The target is a DUF3718 domain-containing protein from Ferrimonas, and the sequence used here may represent just one domain of it.

Target sequence: MKTLLLASAVLMTTTVGATEFVAADNSRETKLCMAAATANTLQMNVAIDRSGYKLQSIARGIACNDEPINFFAARYNDDQRVVDRLNRHSRTKAKVNITDLARNENKTIIIGGSAVQ

The starting design is a minibinder of 94 residues: DMWDVHVEGLVIFARKLIKYLQGKYEGELEAIIRQAQAAQTPAELKAAFEKARPYYEEALKEVEGWENAEEIKEELNNLFDDFQIEFTEWVRAQ

Computed backbone of the complex, before any changes:
Amino acid sequence: MKTLLLASAVLMTTTVGATEFVAADNSRETKLCMAAATANTLQMNVAIDRSGYKLQSIARGIACNDEPINFFAARYNDDQRVVDRLNRHSRTKAKVNITDLARNENKTIIIGGSAVQ
Amino acid sequence: DMWDVHVEGLVIFARKLIKYLQGKYEGELEAIIRQAQAAQTPAELKAAFEKARPYYEEALKEVEGWENAEEIKEELNNLFDDFQIEFTEWVRAQ
């Protein structure tokens, strides 16, 4: 009997419209960025609680693919309450960018989160 | 899974109520948490949420005059509204 080594790469993937989001790593920052792109407001509350960070620290201190998390959320998340909540605690308010979401059909985006200091 | 997210959302809400009520109703709110965690139907989970409503209203009164009252009220209002709105929409879609 041949033994097959199955490499189970459990990739955290979510889909918003036709866009697929793939987490680059398993860090708290990347998980927050995944939520910022894809979560509804309830899921975002859960993600914030699980992170152990305060909302203001997240809104001012987390970058997603090298942009501030509130701008990242405005780019990808269609739940305006998530965007508004992050904006309220951010240094600079992001406007909603529906055009990028509409142009991302059948696209895979790799998301990496980092703490900005 | 959205079911687990709704349960966890309610548990988080109840834990914040324990915190801001400074432990006054801890026994009652822990019972609501256990009810939410034991719920097997949307109606059961909604019943647990409705039991938490008077404590949410009491917490809003309790924090009046605190240094960070407006921030705490915003947090509690978000948790309350997020559950009520998202849970209602999710049940409708089932």

The site on the target comprises the helical residues T41, L42, Q43, N45, V46, D49, R50, L55, R81, R85, R88 and H89, together with N40, K54 and D79 in loops. The binder faces it with helices 1 and 4. All structures and effects on binding described here are inferred by computation, and none has been observed. Each round makes one or more replacements in the incumbent, the best design so far, and is judged against it.

Round 1 makes the replacement E86Y in binder helix 4, which is predicted to be harmful. E86 hydrogen-bonds to target N40, rests against N40 and L42, and forms a salt bridge with R81, though it also lies near the like-charged D79. The variant cannot be placed on the target with confidence. Losing the salt bridge and adding a bulky ring may outweigh any relief from repulsion.

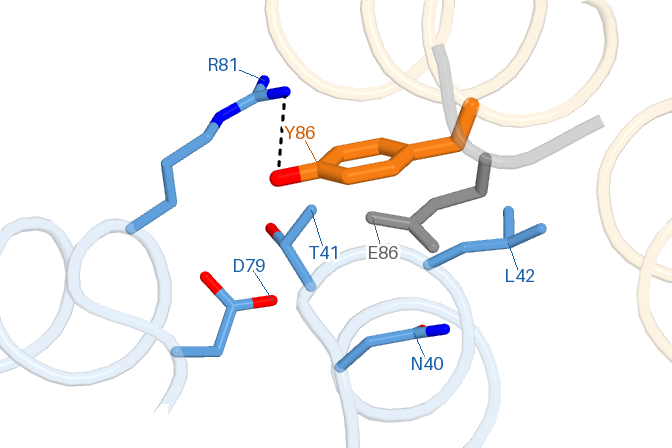
E86Y is shown near target N40, L42, D79 and R81, with the old side chain gray, the new one orange and target residues blue. Only one of the repeated predictions is pictured each time, with dashes for its possible hydrogen bonds; the text follows the consensus of the predictions, so the two can differ.

In round 2, E8Q in helix 1 is predicted to be harmless, with no real gain. Glutamine keeps the glutamate's contact with target V46 but gives up its salt bridge to R50. Binder D4 pairs with R50 instead, which may compensate. The incumbent is retained.

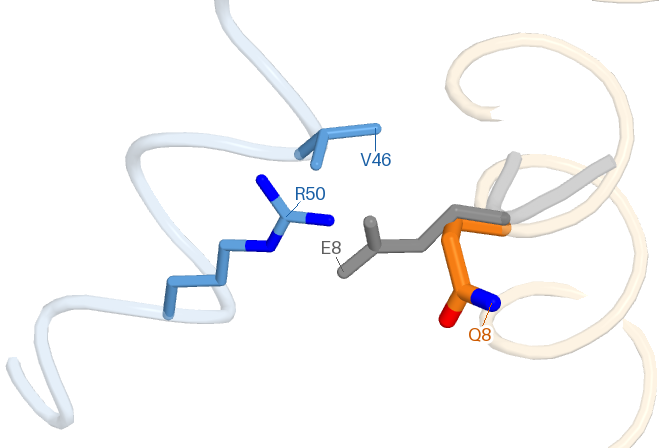
E8Q is shown with target V46 and R50.

Round 3 combines V5S, E74I and L79I, and the calculation disfavors the set. In the incumbent, V5 lies against target L42 and Q43, E74 pairs with R88, and binder L79 meets N45. The variant has no reliable pose. Reduced nonpolar surface, a lost charge pair and branching close to the helix backbone are all plausible costs, but they cannot be separated.

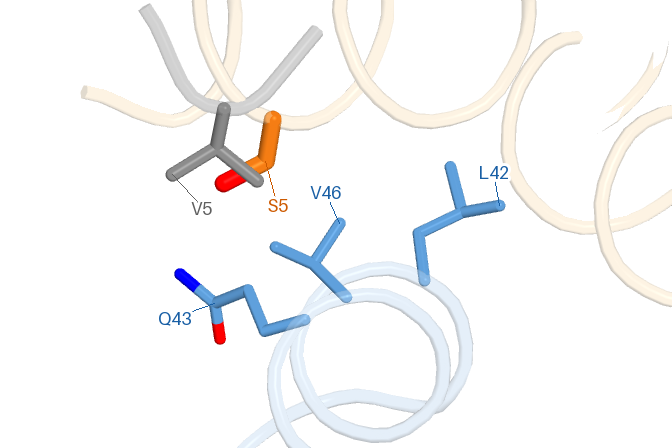
V5S is shown with target L42, Q43 and V46.

With E8I in round 4, the design is predicted to bind worse, and its placement becomes uncertain. Isoleucine could in principle cover target V46, but it offers R50 no polar partner. Since glutamine is tolerated, the position seems to need a flexible side chain with a polar tip more than the charge itself.

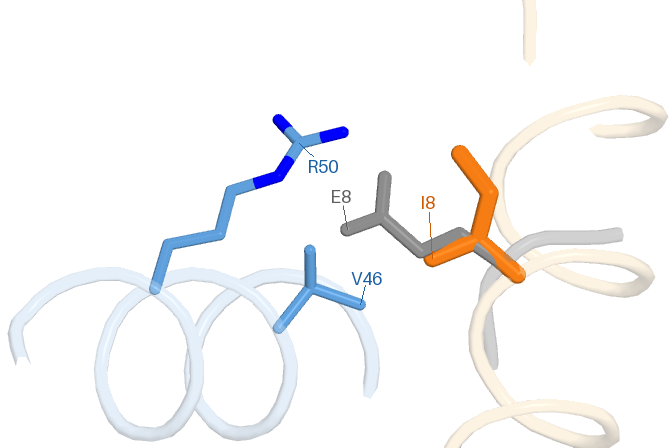
E8I is shown with target V46 and R50.

Round 5 introduces M2Q, E8D and E74K, together predicted to be harmful. Originally M2 touches target Q43, while E8 and E74 form salt bridges with R50 and R88. No dependable pose emerges for the variant. Aspartate shortens the reach toward R50 and lysine could repel R88, although neither effect is isolated.

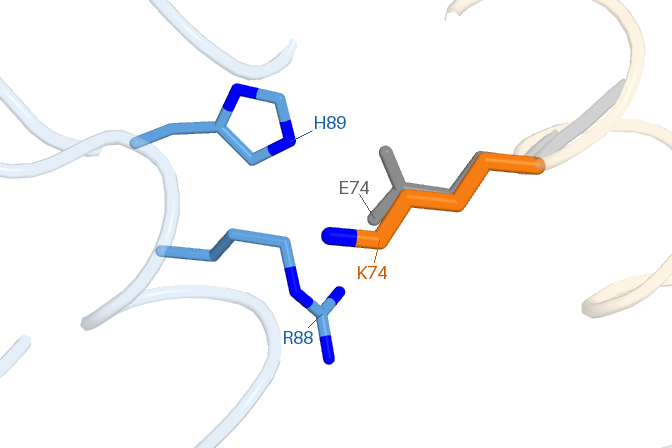
E74K is shown with target R88 and H89, with the variant overlaid on the earlier design's pose.

The replacements of round 6, E74A, N78L and D82E, all in helix 4, are disfavored by the calculation. Besides the link from E74 to target R88, they affect N78, which leans on R85, and D82, which hydrogen-bonds to T41 and N45, touches L42 and pairs with R85. The new contacts cannot be read reliably, but disturbing so much of this polar network is a likely cost.

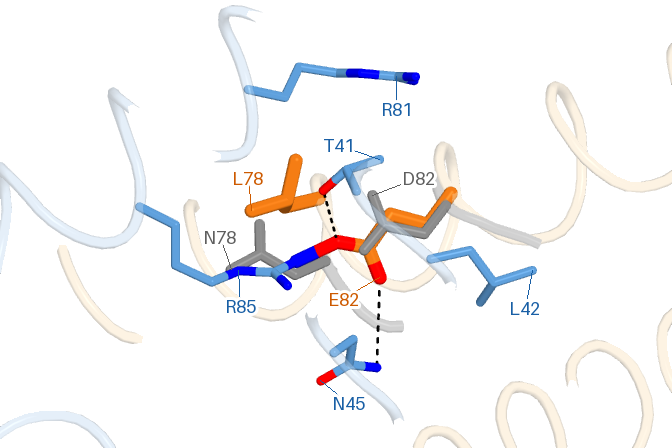
D82E and N78L are shown with target T41, L42, N45, R81 and R85.

Round 7 tests E8G, which is predicted to bind worse and yields no trustworthy pose. Glycine has no side chain to cover target V46 or reach R50, and it also tends to destabilize helices. Either effect could account for the result.

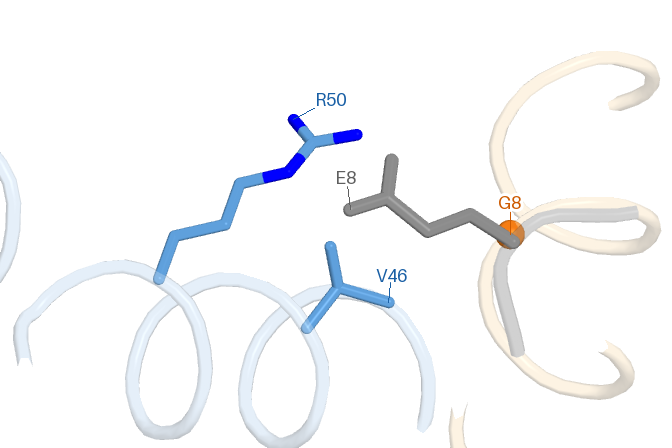
E8G is shown with target V46 and R50.

In round 8, E8K, D82Q and I85V are jointly predicted to be harmful. They remove the acids that pair with target R50 and R85, put a positive charge where R50's partner stood, and shorten binder I85, which only grazes R81. The model cannot position the variant confidently, so the charge changes remain suspects only.

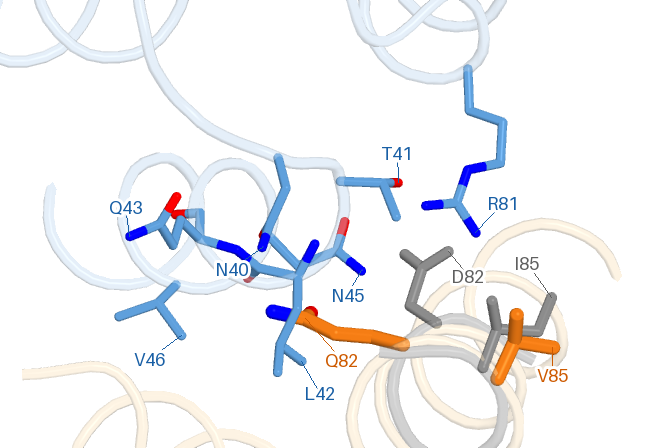
D82Q and I85V are shown with target residues including T41, L42, N45 and R81, with the variant superposed on the earlier design's pose.

Round 9 brings E74N, N78Q and D82N, a combination the calculation disfavors. The binding geometry is again unresolved. Amides can still form hydrogen bonds, but they cannot reproduce the salt bridges from E74 and D82 to target R88 and R85. The longer side chain at binder position 78 may also matter.

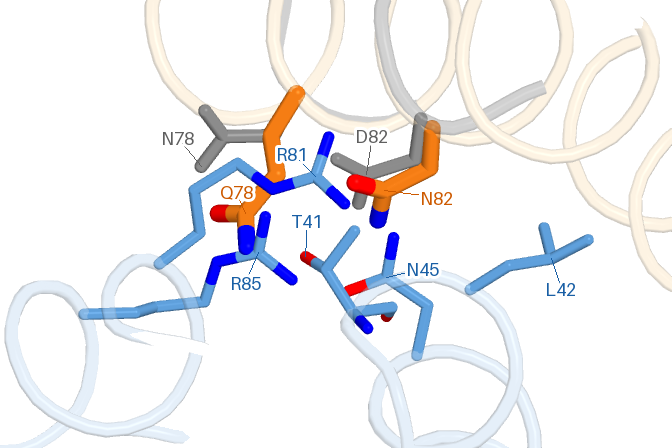
D82N and N78Q are shown with target T41, N45, R81 and R85, with the variant laid over the earlier design's pose.

Round 10 makes L79F in helix 4, and the design is predicted to bind far better. Phenylalanine lies against target N45, as leucine does, but new contacts appear elsewhere. Binder K16 and E71 form salt bridges with target D49 and K54, respectively, and binder N78 gains a hydrogen bond to N45 involving the backbone. The broad, flat ring may seat the binder so that these groups can meet. This variant becomes the incumbent.

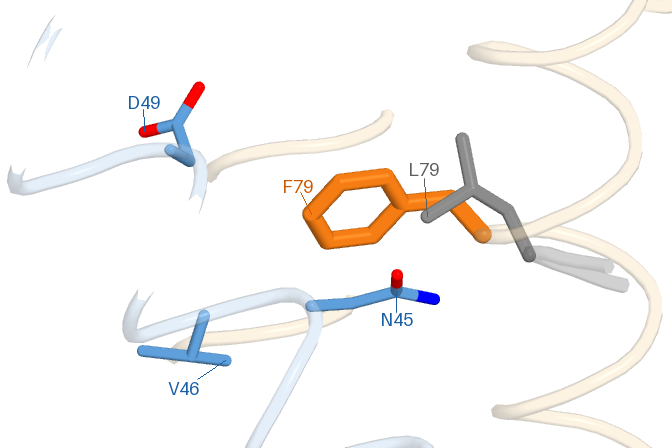
L79F is shown with target N45, V46 and D49.

In round 11, E8R, K16Q and N78D are predicted to be very harmful. R8 still touches target V46 but brings its positive charge up against R50, and Q16 loses the link to D49. D78 forms salt bridges with target R85 and R88 while giving up the hydrogen bond to N45. The contacts of binder E71 with K54, E74 with H89 and D82 with L42 also disappear. The new salt bridges apparently cannot offset these combined changes.

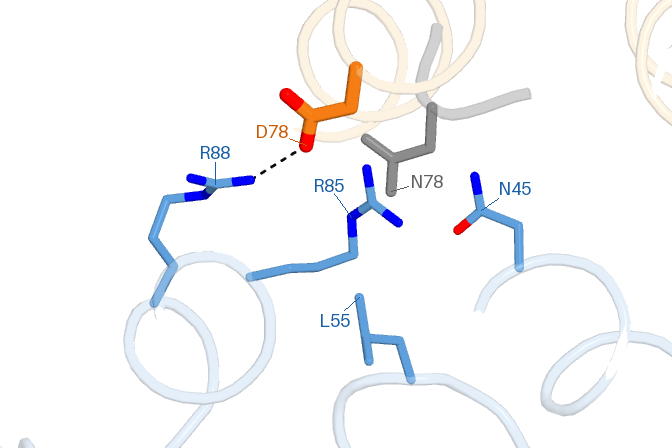
N78D is shown with target N45, L55, R85 and R88.

E74Q, in round 12, is disfavored by the calculation. In this incumbent, E74 rests against target H89 and hydrogen-bonds to it, whereas glutamine only brushes H89 and R88. The two side chains are similar in size, which suggests that the negative charge holds this position against the basic patch.

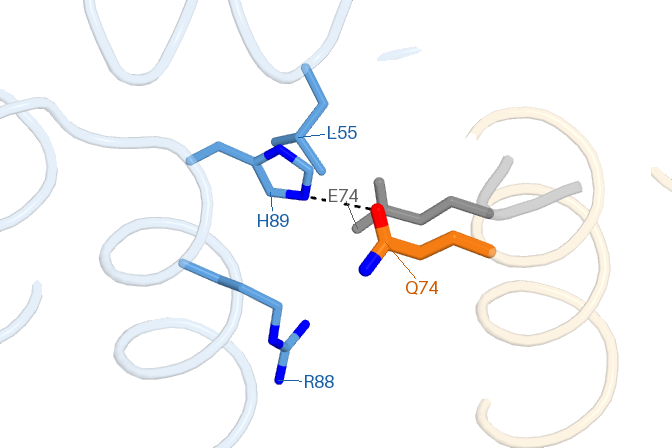
E74Q is shown with target L55, R88 and H89.

Round 13 joins K16V, E71D and E86A, and the design is predicted to bind far worse. The original side chains form salt bridges with target D49, K54 and R81, respectively, and E86 also engages N40 and L42. No reliable pose remains. Removing two charges and shortening the reach of another may loosen several parts of the interface at once.

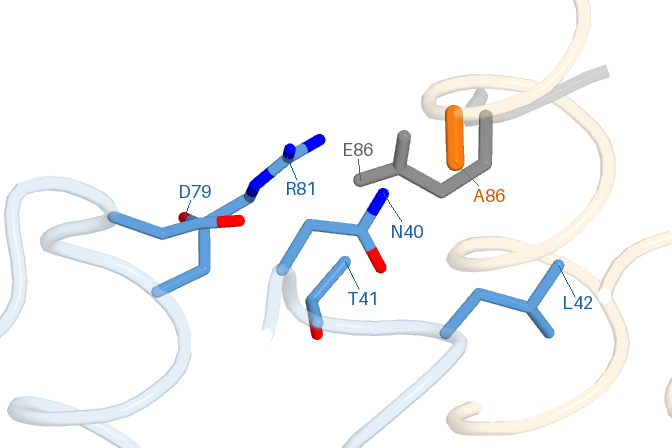
E86A is shown with target N40, T41, L42, D79 and R81.

The replacements in round 14 are H6F, F13L and I85Y, which together are predicted to be helpful. F6 takes over from histidine against target L42, offering the leucine a more hydrophobic partner. Binder Y85 lies against R81, which isoleucine scarcely reaches, while position 13 has no persistent target contact before or after. Better packing is a reasonable explanation, though no single replacement can be credited. All three are carried into the new incumbent.

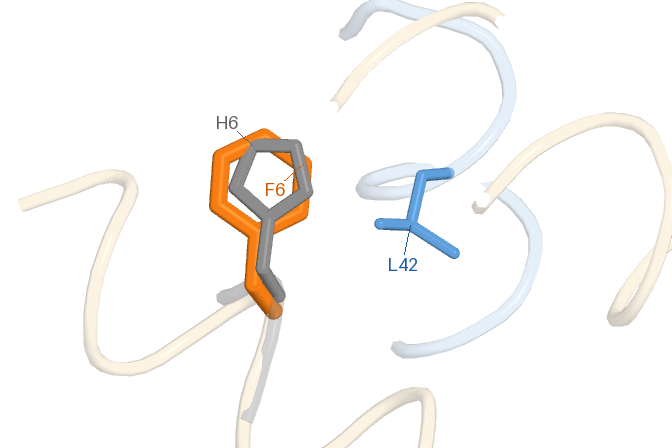
H6F is shown with target L42.

Round 15 applies E74R, F79Q and Y85F, which the calculation strongly disfavors. R74 sets a like charge beside target R88, where glutamate forms a salt bridge and also hydrogen-bonds to H89. Q79 only skims L42 and N45, while F85 preserves the contact with R81. Binder K16 loses D49, and N78 loses its hydrogen bonds to target N45 and R85. Some of these links first appear with L79F, consistent with the ring supporting them, but repulsion at position 74 may contribute too.

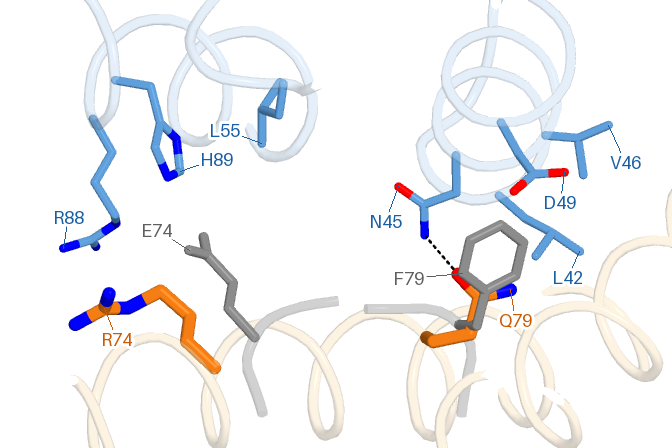
E74R and F79Q are shown with target residues including L42, N45, R88 and H89.

With E8D, I12V and F79H in round 16, the design is predicted to bind worse. D8 keeps both the contact with target V46 and the salt bridge to R50, H79 still meets N45, and binder E86 regains a salt bridge with R81. However, V12 touches only D49, whereas isoleucine also covers V46. Thinner nonpolar packing and a more polar ring at binder position 79 may explain the decline.

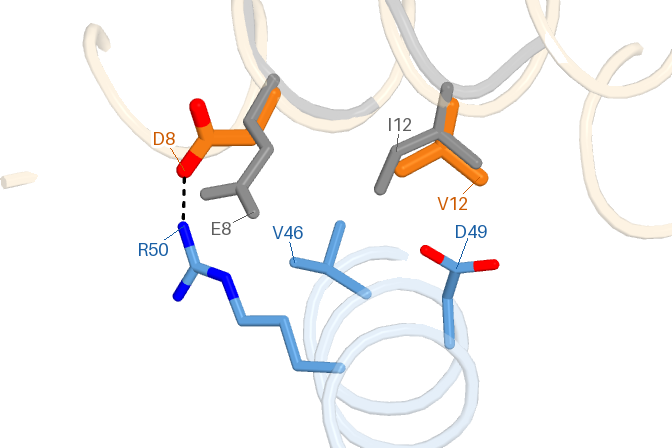
E8D and I12V are shown with target V46, D49 and R50.

Round 17 makes Q40T in a binder loop and is predicted to be harmless. Neither side chain keeps any contact with the target, which fits the essentially unchanged result. The replacement is not carried forward.

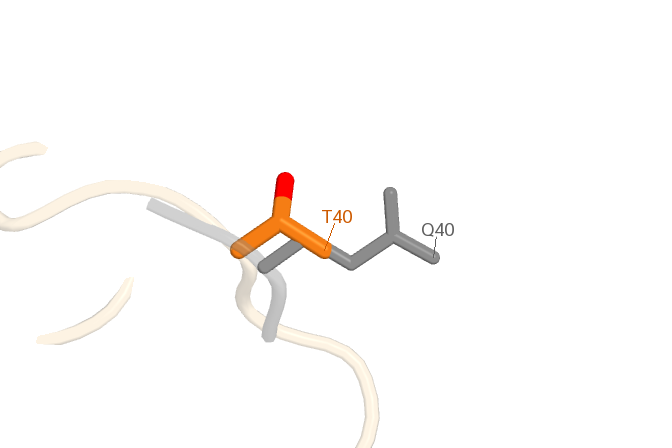
Q40T is shown, with no target residue near enough to be drawn.

In round 18, D82E is predicted to be very harmful. The incumbent's aspartate touches target T41, hydrogen-bonds to N45 and forms salt bridges with both R81 and R85. Glutamate stays in contact with T41 and R81 but loses N45 and R85. The charge is the same, so the extra methylene probably carries the carboxylate past the spot where it can serve all these partners.

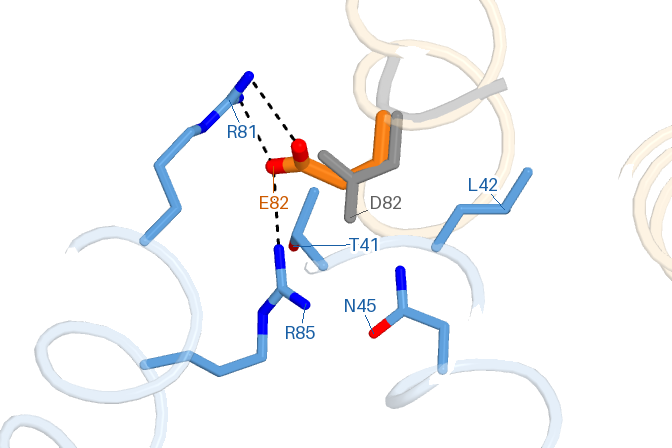
D82E is shown with target T41, L42, N45, R81 and R85.

Round 19 combines G9A, Q37R and Y85T, a set predicted to be harmless but no improvement. A9 settles against target L42, which glycine hardly touches, while T85 largely gives up the tyrosine's contact with R81. Position 37, in binder helix 2, makes no lasting target contact either way. The salt bridge to R81 passes from binder D82 to E86. Gains and losses may cancel, and the incumbent stays.

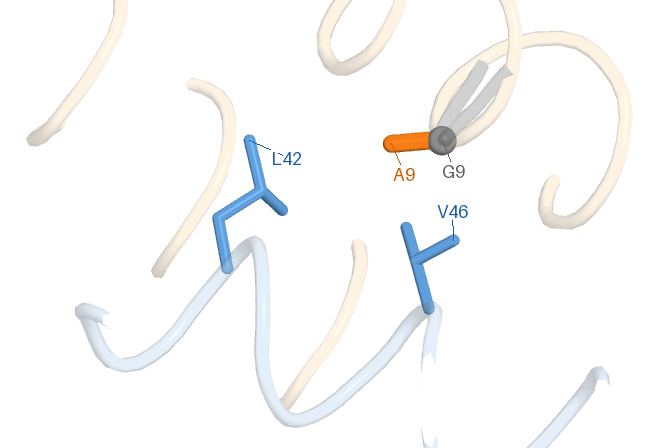
G9A is shown with target L42 and V46.

The best design overall is the round 14 variant, which carries H6F, F13L, L79F and I85Y. It has a confidently modelled interface and is predicted to bind far better than the start.

Final sequence: DMWDVFVEGLVILARKLIKYLQGKYEGELEAIIRQAQAAQTPAELKAAFEKARPYYEEALKEVEGWENAEEIKEELNNFFDDFQYEFTEWVRAQ

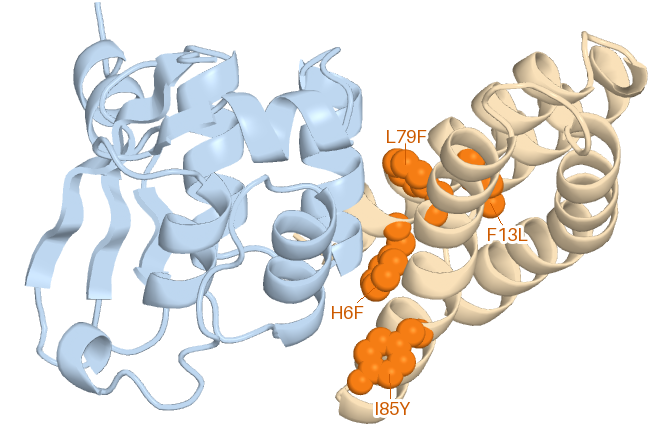
The whole final complex is shown with the target pale blue, the binder pale orange and the side chains that differ from the start as orange spheres.

Against this target, the predictions favor a nonpolar core bordered by precisely placed charges. In the best design, binder V5, F6, I12 and F83 cover target L42 and V46, and phenylalanine at binder position 79 lies against N45, the clearest single gain. Helix 4 should present acids to the target's basic residues: a short aspartate at position 82 for N45, R81 and R85, and glutamate at 74 for R88 and H89. Glutamate at 86, beside target N40 and T41, is preferred to tyrosine. Binder position 8 suits glutamate or glutamine near V46 and R50. Binder K16 against D49, N78 against N45 and R85, and Y85 against R81 complete the arrangement, although none is tested alone and position 85 appears flexible.

The predictions argue against lengthening binder D82, neutralizing E74, or placing isoleucine or glycine at position 8. With less certainty, because these changes come only in combinations, they also disfavor positive charges facing target R50 or R88 and polar substitutes for binder F79.